# A nanobody against a Cupin 2 barrel domain protein

Target, the Cupin 2 barrel domain protein: MSYTKANYEDVDAVGGGLHFLRDELDCVELGFSVLEADPDWSGKPHDHAEQGHEEVYYLVSGEATLVVEDKELDLEPGDAVRVSPEDTRELRNGPEESTFVIAGAP

Starting nanobody, numbered sequentially like the target: QVQLQESGGGLVQAGGSLRLSCAASGSPISLYIVTWYRQAPGKQREWVATMWEDGSTEYASSVEGRFTLSRDNAKNTVYLQMNSLKPEDTAVYYCNLTYDFRMYWGQGTQVTVSS

A model of the two together, with the target as the first chain:
């Protein structure tokens, strides 16, 4: 039996809010991250065409808009969005703090 | 695999400046999110600044306006220019490279600001 447990609050955040858990969990096949986005924070537009990752954005709390190839998707807690590697995405947080889970593979 | 080396730390008087370097080898630094952290004695490590892959930057409020990130792709290096240094900036500064959900750490460089 092999398992690894970690808490994202023990991981140093990138950009002040983005916690990468892949190394902390010793994941081989998965990327897994927690994002705590400040009010009105916006991420940069980007894709993962080079890496080939399929990603899912899951909103835990707060409110935000995920822009995928110019299509604006308004999110509320419980929403999940799968984004293909080649598609450009940009996260735009709402007026309150939001928490996302972001998973990707390979 | 990417490897990184920090440099540029030292002793400086309050009000002075230092430039830290985070040099990468084995992979182009432009592929990475580059983050600086610092840890003062007896304190938790804290976020200082991040340069995203596209070169855009974000800073902790305690350093904004005084610290500036820049990137030189020809030298495969990200710099942290630290101006108007205060004794509170005394810490070991760590560079981190992030790619593909993985984080790569340097060993740290000491910055000491005397009053």
């Amino acid at each position: 039996m092999s398992y690894t447990k970690a808490n994202y609050e023990d991981v140093d955040a990138v950009g002040g809010g983005l916690h990468f858990l892949r190394d902390e969990l010793d994941c081989v096949e998965l990327g897994f991250s927690v994002l705590e986005a400040d009010p009105d924070w916006s991420g940069k537009p980007h894709d993962h065409a080079e890496q080939g990752h399929e990603e899912v954005y899951y909103l835990v709390s707060g409110e935000a808009t995920l822009v995928v190839e110019d299509k604006e998707l308004d999110l509320e807690p419980g929403d999940a969005v799968r984004v293909s590697p080649e598609d450009t995405r940009e996260l735009r947080n709402g007026p309150e703090e939001s928490t996302f889970v972001i998973a990707g593979a390979p | 695999q990417v490897q990184l080396q920090e440099s540029g730390g030292g002793l400086v008087q309050a009000g002075g400046s230092l430039r830290l370097s985070c040099a990468a080898s084995g992979s182009p630094i432009s592929l990475y999110i580059v983050t600086w952290y610092r840890q003062a004695p007896g304190k938790q490590r804290e976020w200082v600044a991040t340069m995203w892959e596209d070169g855009s930057t974000e800073y902790a409020s305690s350093v904004e306006g005084r610290f500036t990130l820049s990137r030189d792709n020809a030298k495969n290096t990200v710099y942290l220019q630290m101006n108007s240094l205060k004794p509170e900036d005394t810490a070991v500064y760590y560079c981190n490279l992030t790619y593909d959900f993985r984080m790569y750490w340097g060993q740290g460089t000491q910055v000491t600001v005397s009053s």

All structures here are computed models, and every effect on binding is a prediction rather than a measurement.

## The edge of CDR2

The first mutant, D54S, changed a CDR2 aspartate that only grazed target K44. Carrying it, the nanobody was predicted to be a stronger binder than the starting design, and it became the current lead. The serine also made only glancing contact with K44, so the contacts did not explain the gain.

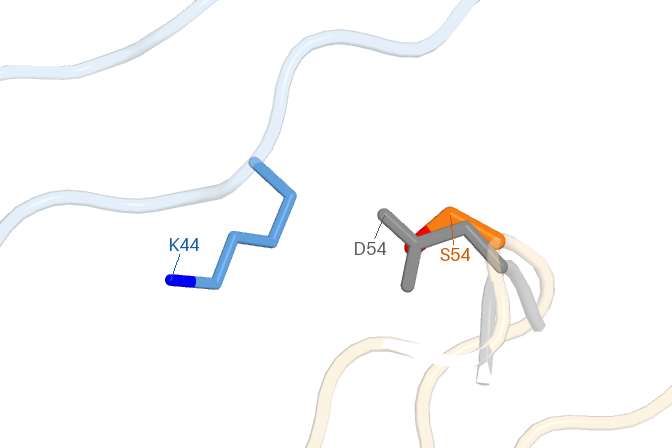
Binder substitution D54S near target K44, with the old side chain in gray, the new one in orange and target residues in blue. In every panel, a dashed line is a polar contact in that particular model; the description keeps to bonds found in a majority of the models.

## CDR3 at target R22, D23 and the nearby strands

R102S replaced a CDR3 arginine that packed against the target's helical R22 and D23, formed a salt bridge with D23 and hydrogen-bonded to the C27 backbone, despite lying near R22's like charge. The prediction was a regression from the current lead. Serine kept only a hydrogen bond to D23, and binder D100 lost its salt bridge with target R22. The short, neutral side chain apparently could not replace arginine's reach and charge.

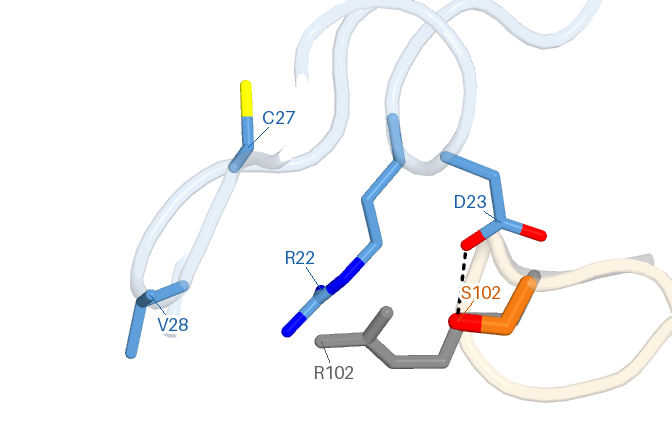
Binder substitution R102S beside target R22, D23, C27 and V28.

R102K exchanged the same arginine, with its links to target D23 and C27, for another cation. The modeled interface was plausibly less stable. Lysine still packed against R22, near its positive charge, but lost both links, and binder W52 slipped off target K44. Charge alone seemed insufficient: arginine's broad guanidinium group can donate hydrogen bonds to several partners at once.

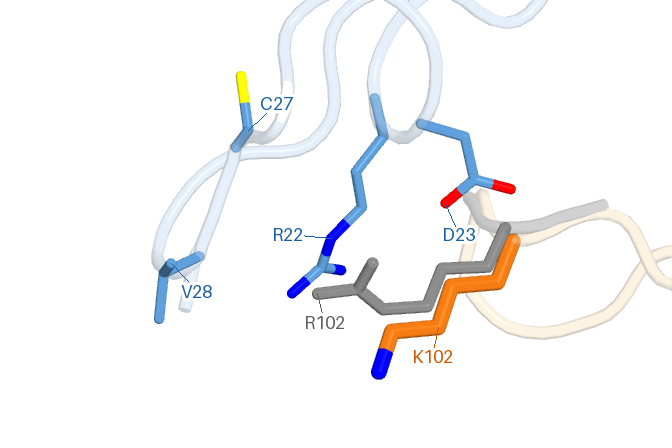
Binder substitution R102K beside target R22, D23, C27 and V28.

R102Y put an aromatic ring where the arginine had paired with target D23. This mutant showed a large loss of predicted affinity. The model could not place it reliably, so no new contacts could be read. A rigid, uncharged ring may simply have suited this charged patch poorly.

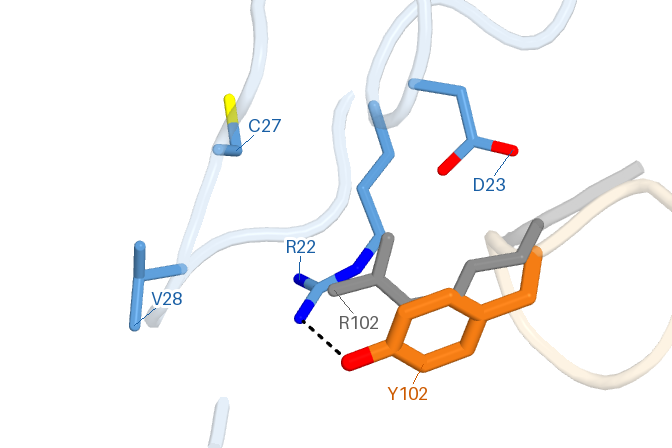
Binder substitution R102Y with target R22, D23, C27 and V28.

F101Y added a hydroxyl to the CDR3 ring that nestled among target F20, R22, G31, H53 and G104. With it, the nanobody was predicted to bind more strongly, and it became the current lead. Tyrosine preserved that packing and added a hydrogen bond to target E55. The likely advantage was that the ring still fitted while its hydroxyl found an acceptor.

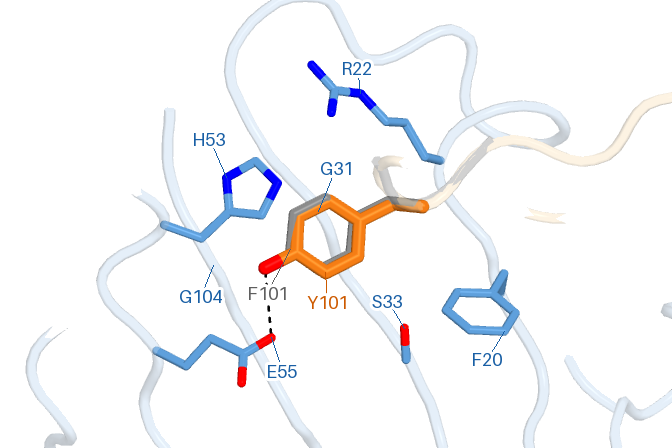
Binder substitution F101Y among target F20, R22, G31, S33, H53, E55 and G104.

## CDR3 and CDR1 over target V14 and F20

T98P altered a CDR3 threonine that rested on target F20. The model indicated a large regression from the current lead. Proline touched both F20 and V14, and binder M103 also reached V14. However, binder W52 lost target V14 and L18, and M103 lost its backbone hydrogen bond to target D23. Proline restricts the backbone and lacks an amide hydrogen, so it may have distorted the loop.

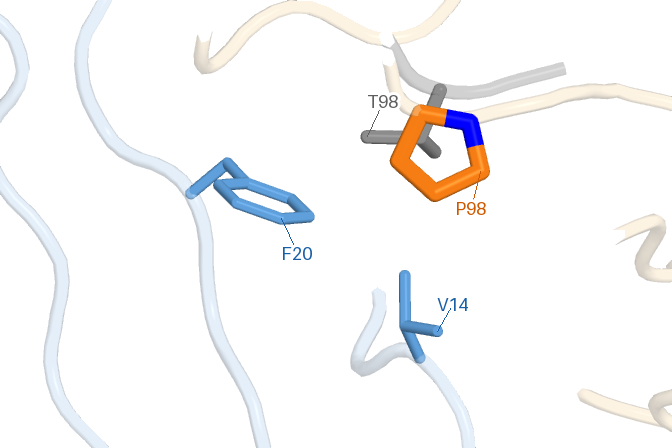
Binder substitution T98P near target V14 and F20.

I33M/T35V changed two CDR1 residues: I33 packed against target V14, which T35 merely brushed. The modeled interface was much less stable. M33 shifted to target F20, V35 settled on V14, and binder E58 gained target G15. Meanwhile binder T50 lost its packing on G15, and W52 lost V14 and L18. The new packing may have come at CDR2's expense, but neither substitution could be blamed individually.

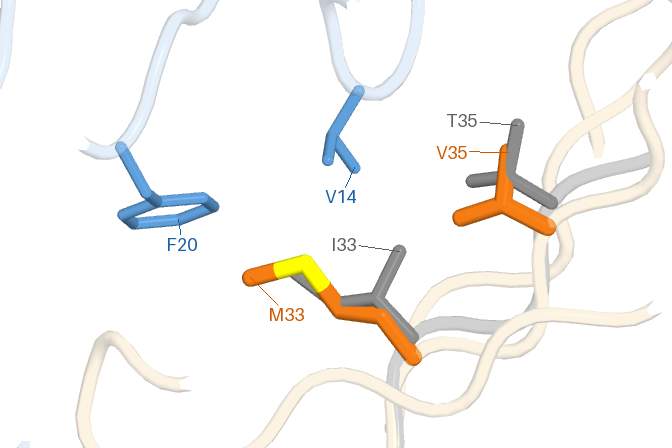
Binder substitutions I33M/T35V near target V14 and F20.

I33L/R102K altered both the isoleucine on target V14 and the arginine on target D23. Predicted affinity fell sharply. L33 moved to target F20, while K102 retained only packing on target R22. R102K alone had cost less, which suggested that leucine added to the penalty, although that earlier mutant lacked F101Y.

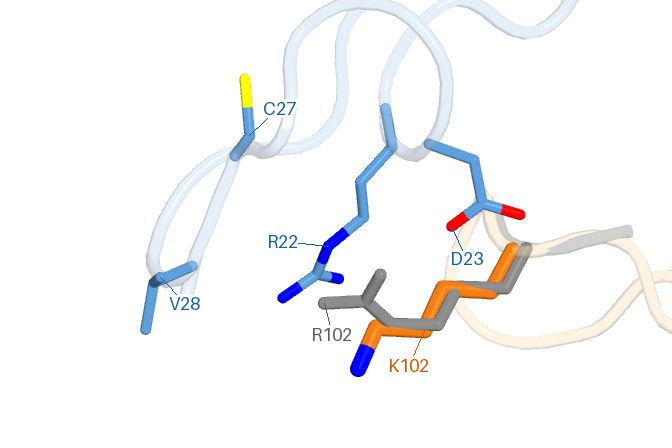
Binder substitution R102K, from I33L/R102K, beside target R22, D23, C27 and V28.

## CDR3 from target D23 to Q51

R102E reversed the charge of the residue that had bridged target D23 while lying near R22. Carrying it, the nanobody was expected to be a much weaker binder than the current lead. Glutamate formed a salt bridge with R22 but now faced D23's like charge and lost the bond to C27. Binder D100 also lost its backbone hydrogen bond to R22, and Y101 left target G104. Pairing with R22 apparently could not compensate.

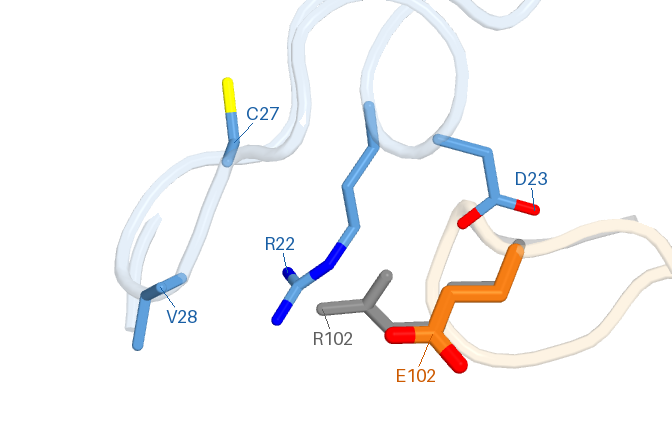
Binder substitution R102E beside target R22, D23, C27 and V28.

M103T shortened a CDR3 methionine that packed against target F20 and hydrogen-bonded through its backbone to D23. The predicted result was a marked regression. Threonine kept the backbone bond but no longer reached F20, suggesting that the long hydrophobic side chain mattered in its own right.

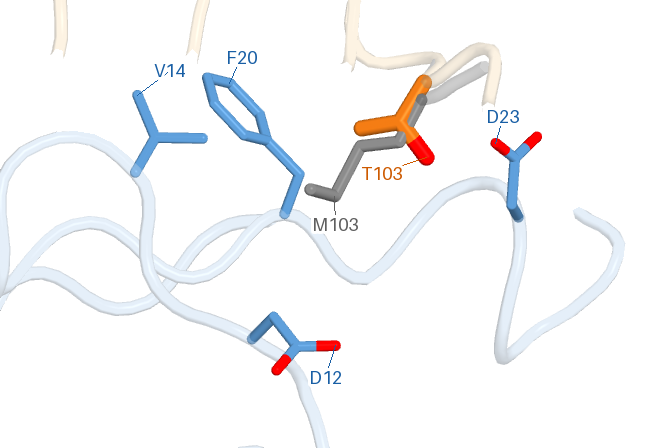
Binder substitution M103T with target D12, V14, F20 and D23.

T35I/D100T changed the CDR1 threonine grazing target V14 and the CDR3 aspartate that made a salt bridge and backbone hydrogen bond with R22 and a hydrogen bond with H53. The computed interface was plausibly far less stable afterward. I35 packed against V14, and T100 against target Q51 and H53, but the aspartate's polar bonds disappeared. Binder Y37, T50 and R102 lost packing on target A13, G15 and D23, respectively. Either lost polar bonds or crowding at position 35 could have been responsible.

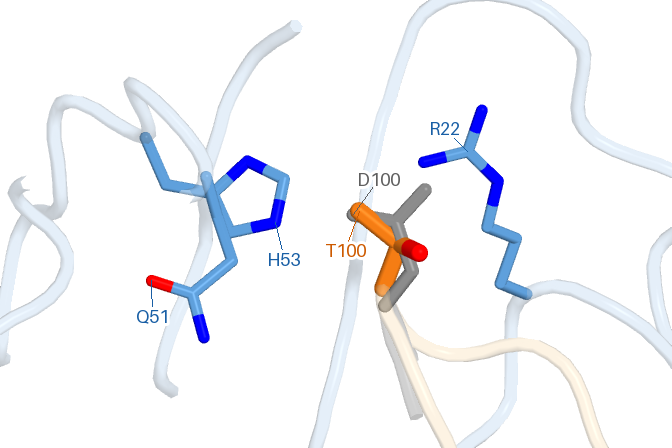
Binder substitution D100T, from T35I/D100T, near target R22, Q51 and H53.

Y99M replaced a CDR3 tyrosine that leaned on target Q51. Predicted affinity was about level with the current lead, which was retained. Methionine found no persistent partner, while binder D100 gained packing on target H53. The tyrosine's contact therefore seemed dispensable.

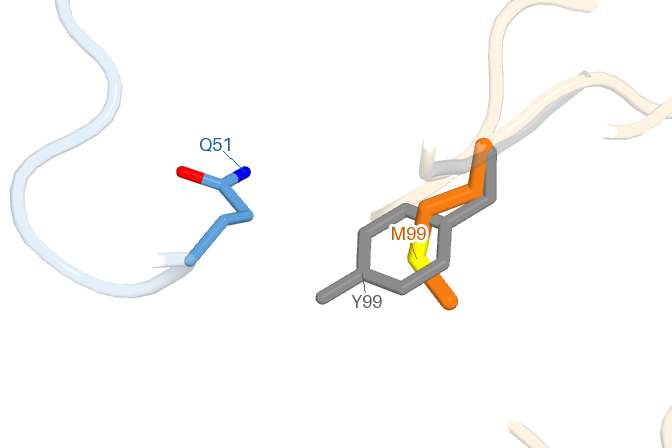
Binder substitution Y99M near target Q51.

T98V/D100N changed the threonine on target F20 and the aspartate bonded to R22 and H53. With both, the nanobody was predicted to be a stronger binder, and it became the current lead. V98 stayed on F20. N100 gave up the salt bridge but kept the hydrogen bonds to R22 and H53, and packed against H53. Binder L31 gained target E50 and I33 gained F20, while Y99 left Q51.

Valine plausibly offered F20 a more hydrophobic surface of similar shape, while asparagine preserved polar bonds that T100 had lacked. Neither substitution was tested alone, so the credit belonged to the pair.

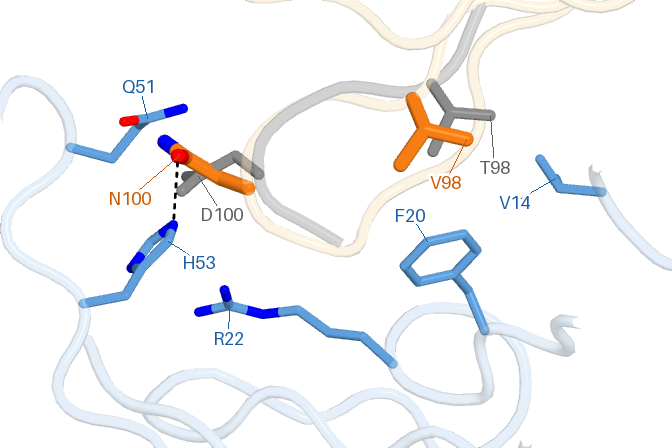
Binder substitutions T98V/D100N near target V14, F20, R22, Q51 and H53.

## CDR2 along target K44 and G15

S56R enlarged a CDR2 serine that packed against target K44. The model indicated a regression from the current lead. Arginine left K44 and hydrogen-bonded to the target S42 backbone, while binder Y101 traded packing on target E55 for F32. A long cation may have been unwelcome beside the lysine.

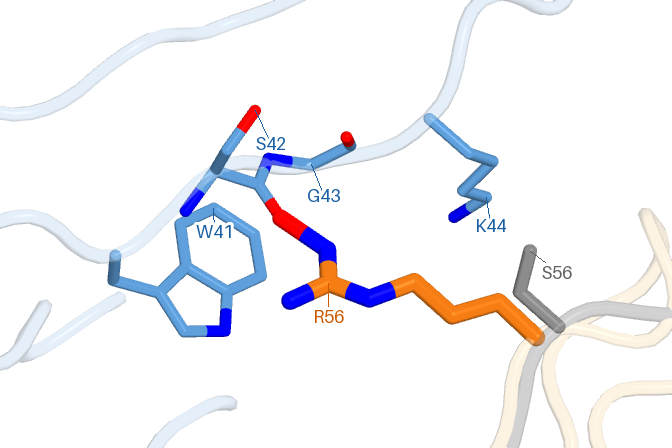
Binder substitution S56R near target W41, S42, G43 and K44.

T50E replaced a CDR2 threonine that packed against target G15 and hydrogen-bonded to its backbone. The interface was predicted to be much less stable. Glutamate kept both interactions, but binder W47 lost target G15 and G16, and I33 lost F20. New packing by binder V98, Y99 and Y101 on target V14, Q51 and F32, respectively, did not compensate. The longer, charged side chain probably disturbed the close fit against the glycine loop.

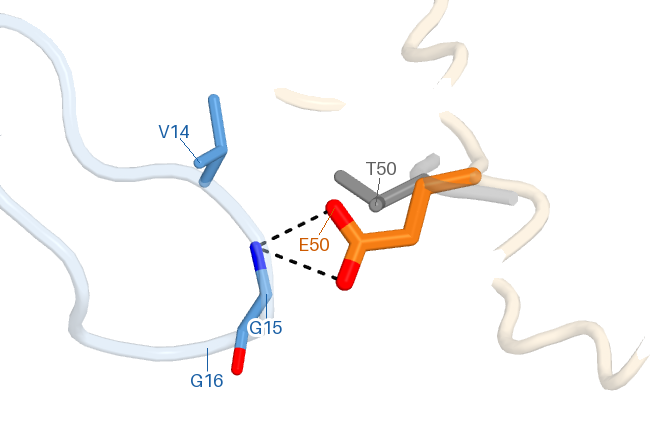
Binder substitution T50E near target V14, G15 and G16.

S56D placed a negative charge at the serine touching target K44. Predicted affinity was essentially unchanged, and the current lead stood. Aspartate packed against K44 without forming a salt bridge, so proximity to an opposite charge brought no evident benefit. Binder Y101 again lost packing on target E55, making that loss an unlikely explanation for the S56R result.

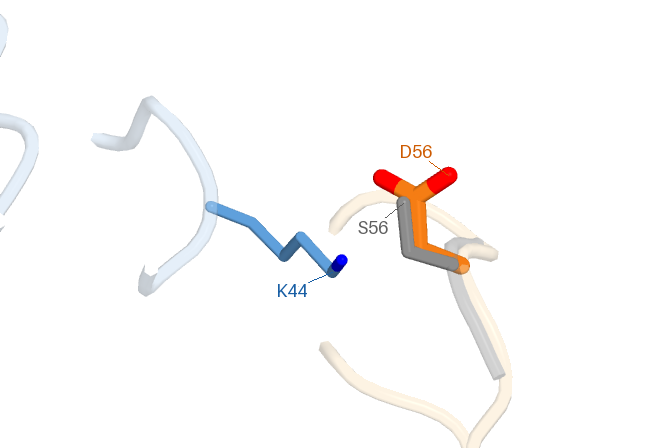
Binder substitution S56D near target K44.

## The interface as a whole

The best design carried D54S/T98V/D100N/F101Y. It had a confidently modeled interface and was predicted to bind far better than the starting nanobody.

Final sequence: QVQLQESGGGLVQAGGSLRLSCAASGSPISLYIVTWYRQAPGKQREWVATMWESGSTEYASSVEGRFTLSRDNAKNTVYLQMNSLKPEDTAVYYCNLVYNYRMYWGQGTQVTVSS

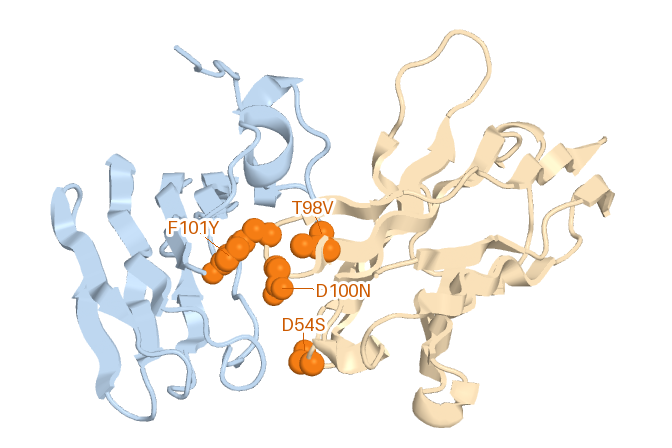
The final complex, with the target in pale blue, the binder in pale orange and side chains that differ from the start as orange spheres.

The predictions favored an interface anchored by CDR3. Binder position 101 suited a tyrosine, packed among target F20, R22 and H53 and bonded to E55. Position 102 needed arginine to engage target D23 and C27, and every replacement fared worse. Target F20 favored hydrophobic cover from binder M103, with V98 and I33 alongside. At binder position 100, hydrogen bonds to target R22 and H53 seemed more important than charge, with asparagine favored in combination with V98.

On the other side, the models favored a small T50 against target G15, flanked by binder W47 and W52. Framework residues Y37, R45 and W105 held target D12 and A13, although they were never varied. Serine was preferred to aspartate at binder position 54, while position 56 accepted either, and position 99 tolerated methionine.

The predictions argued against proline at binder position 98, threonine at 103, glutamate at 50 and arginine at 56. They also counseled caution at 33 and 35, which were changed only in pairs of substitutions. Throughout, a new contact was no guarantee of a predicted gain when established contacts were lost elsewhere.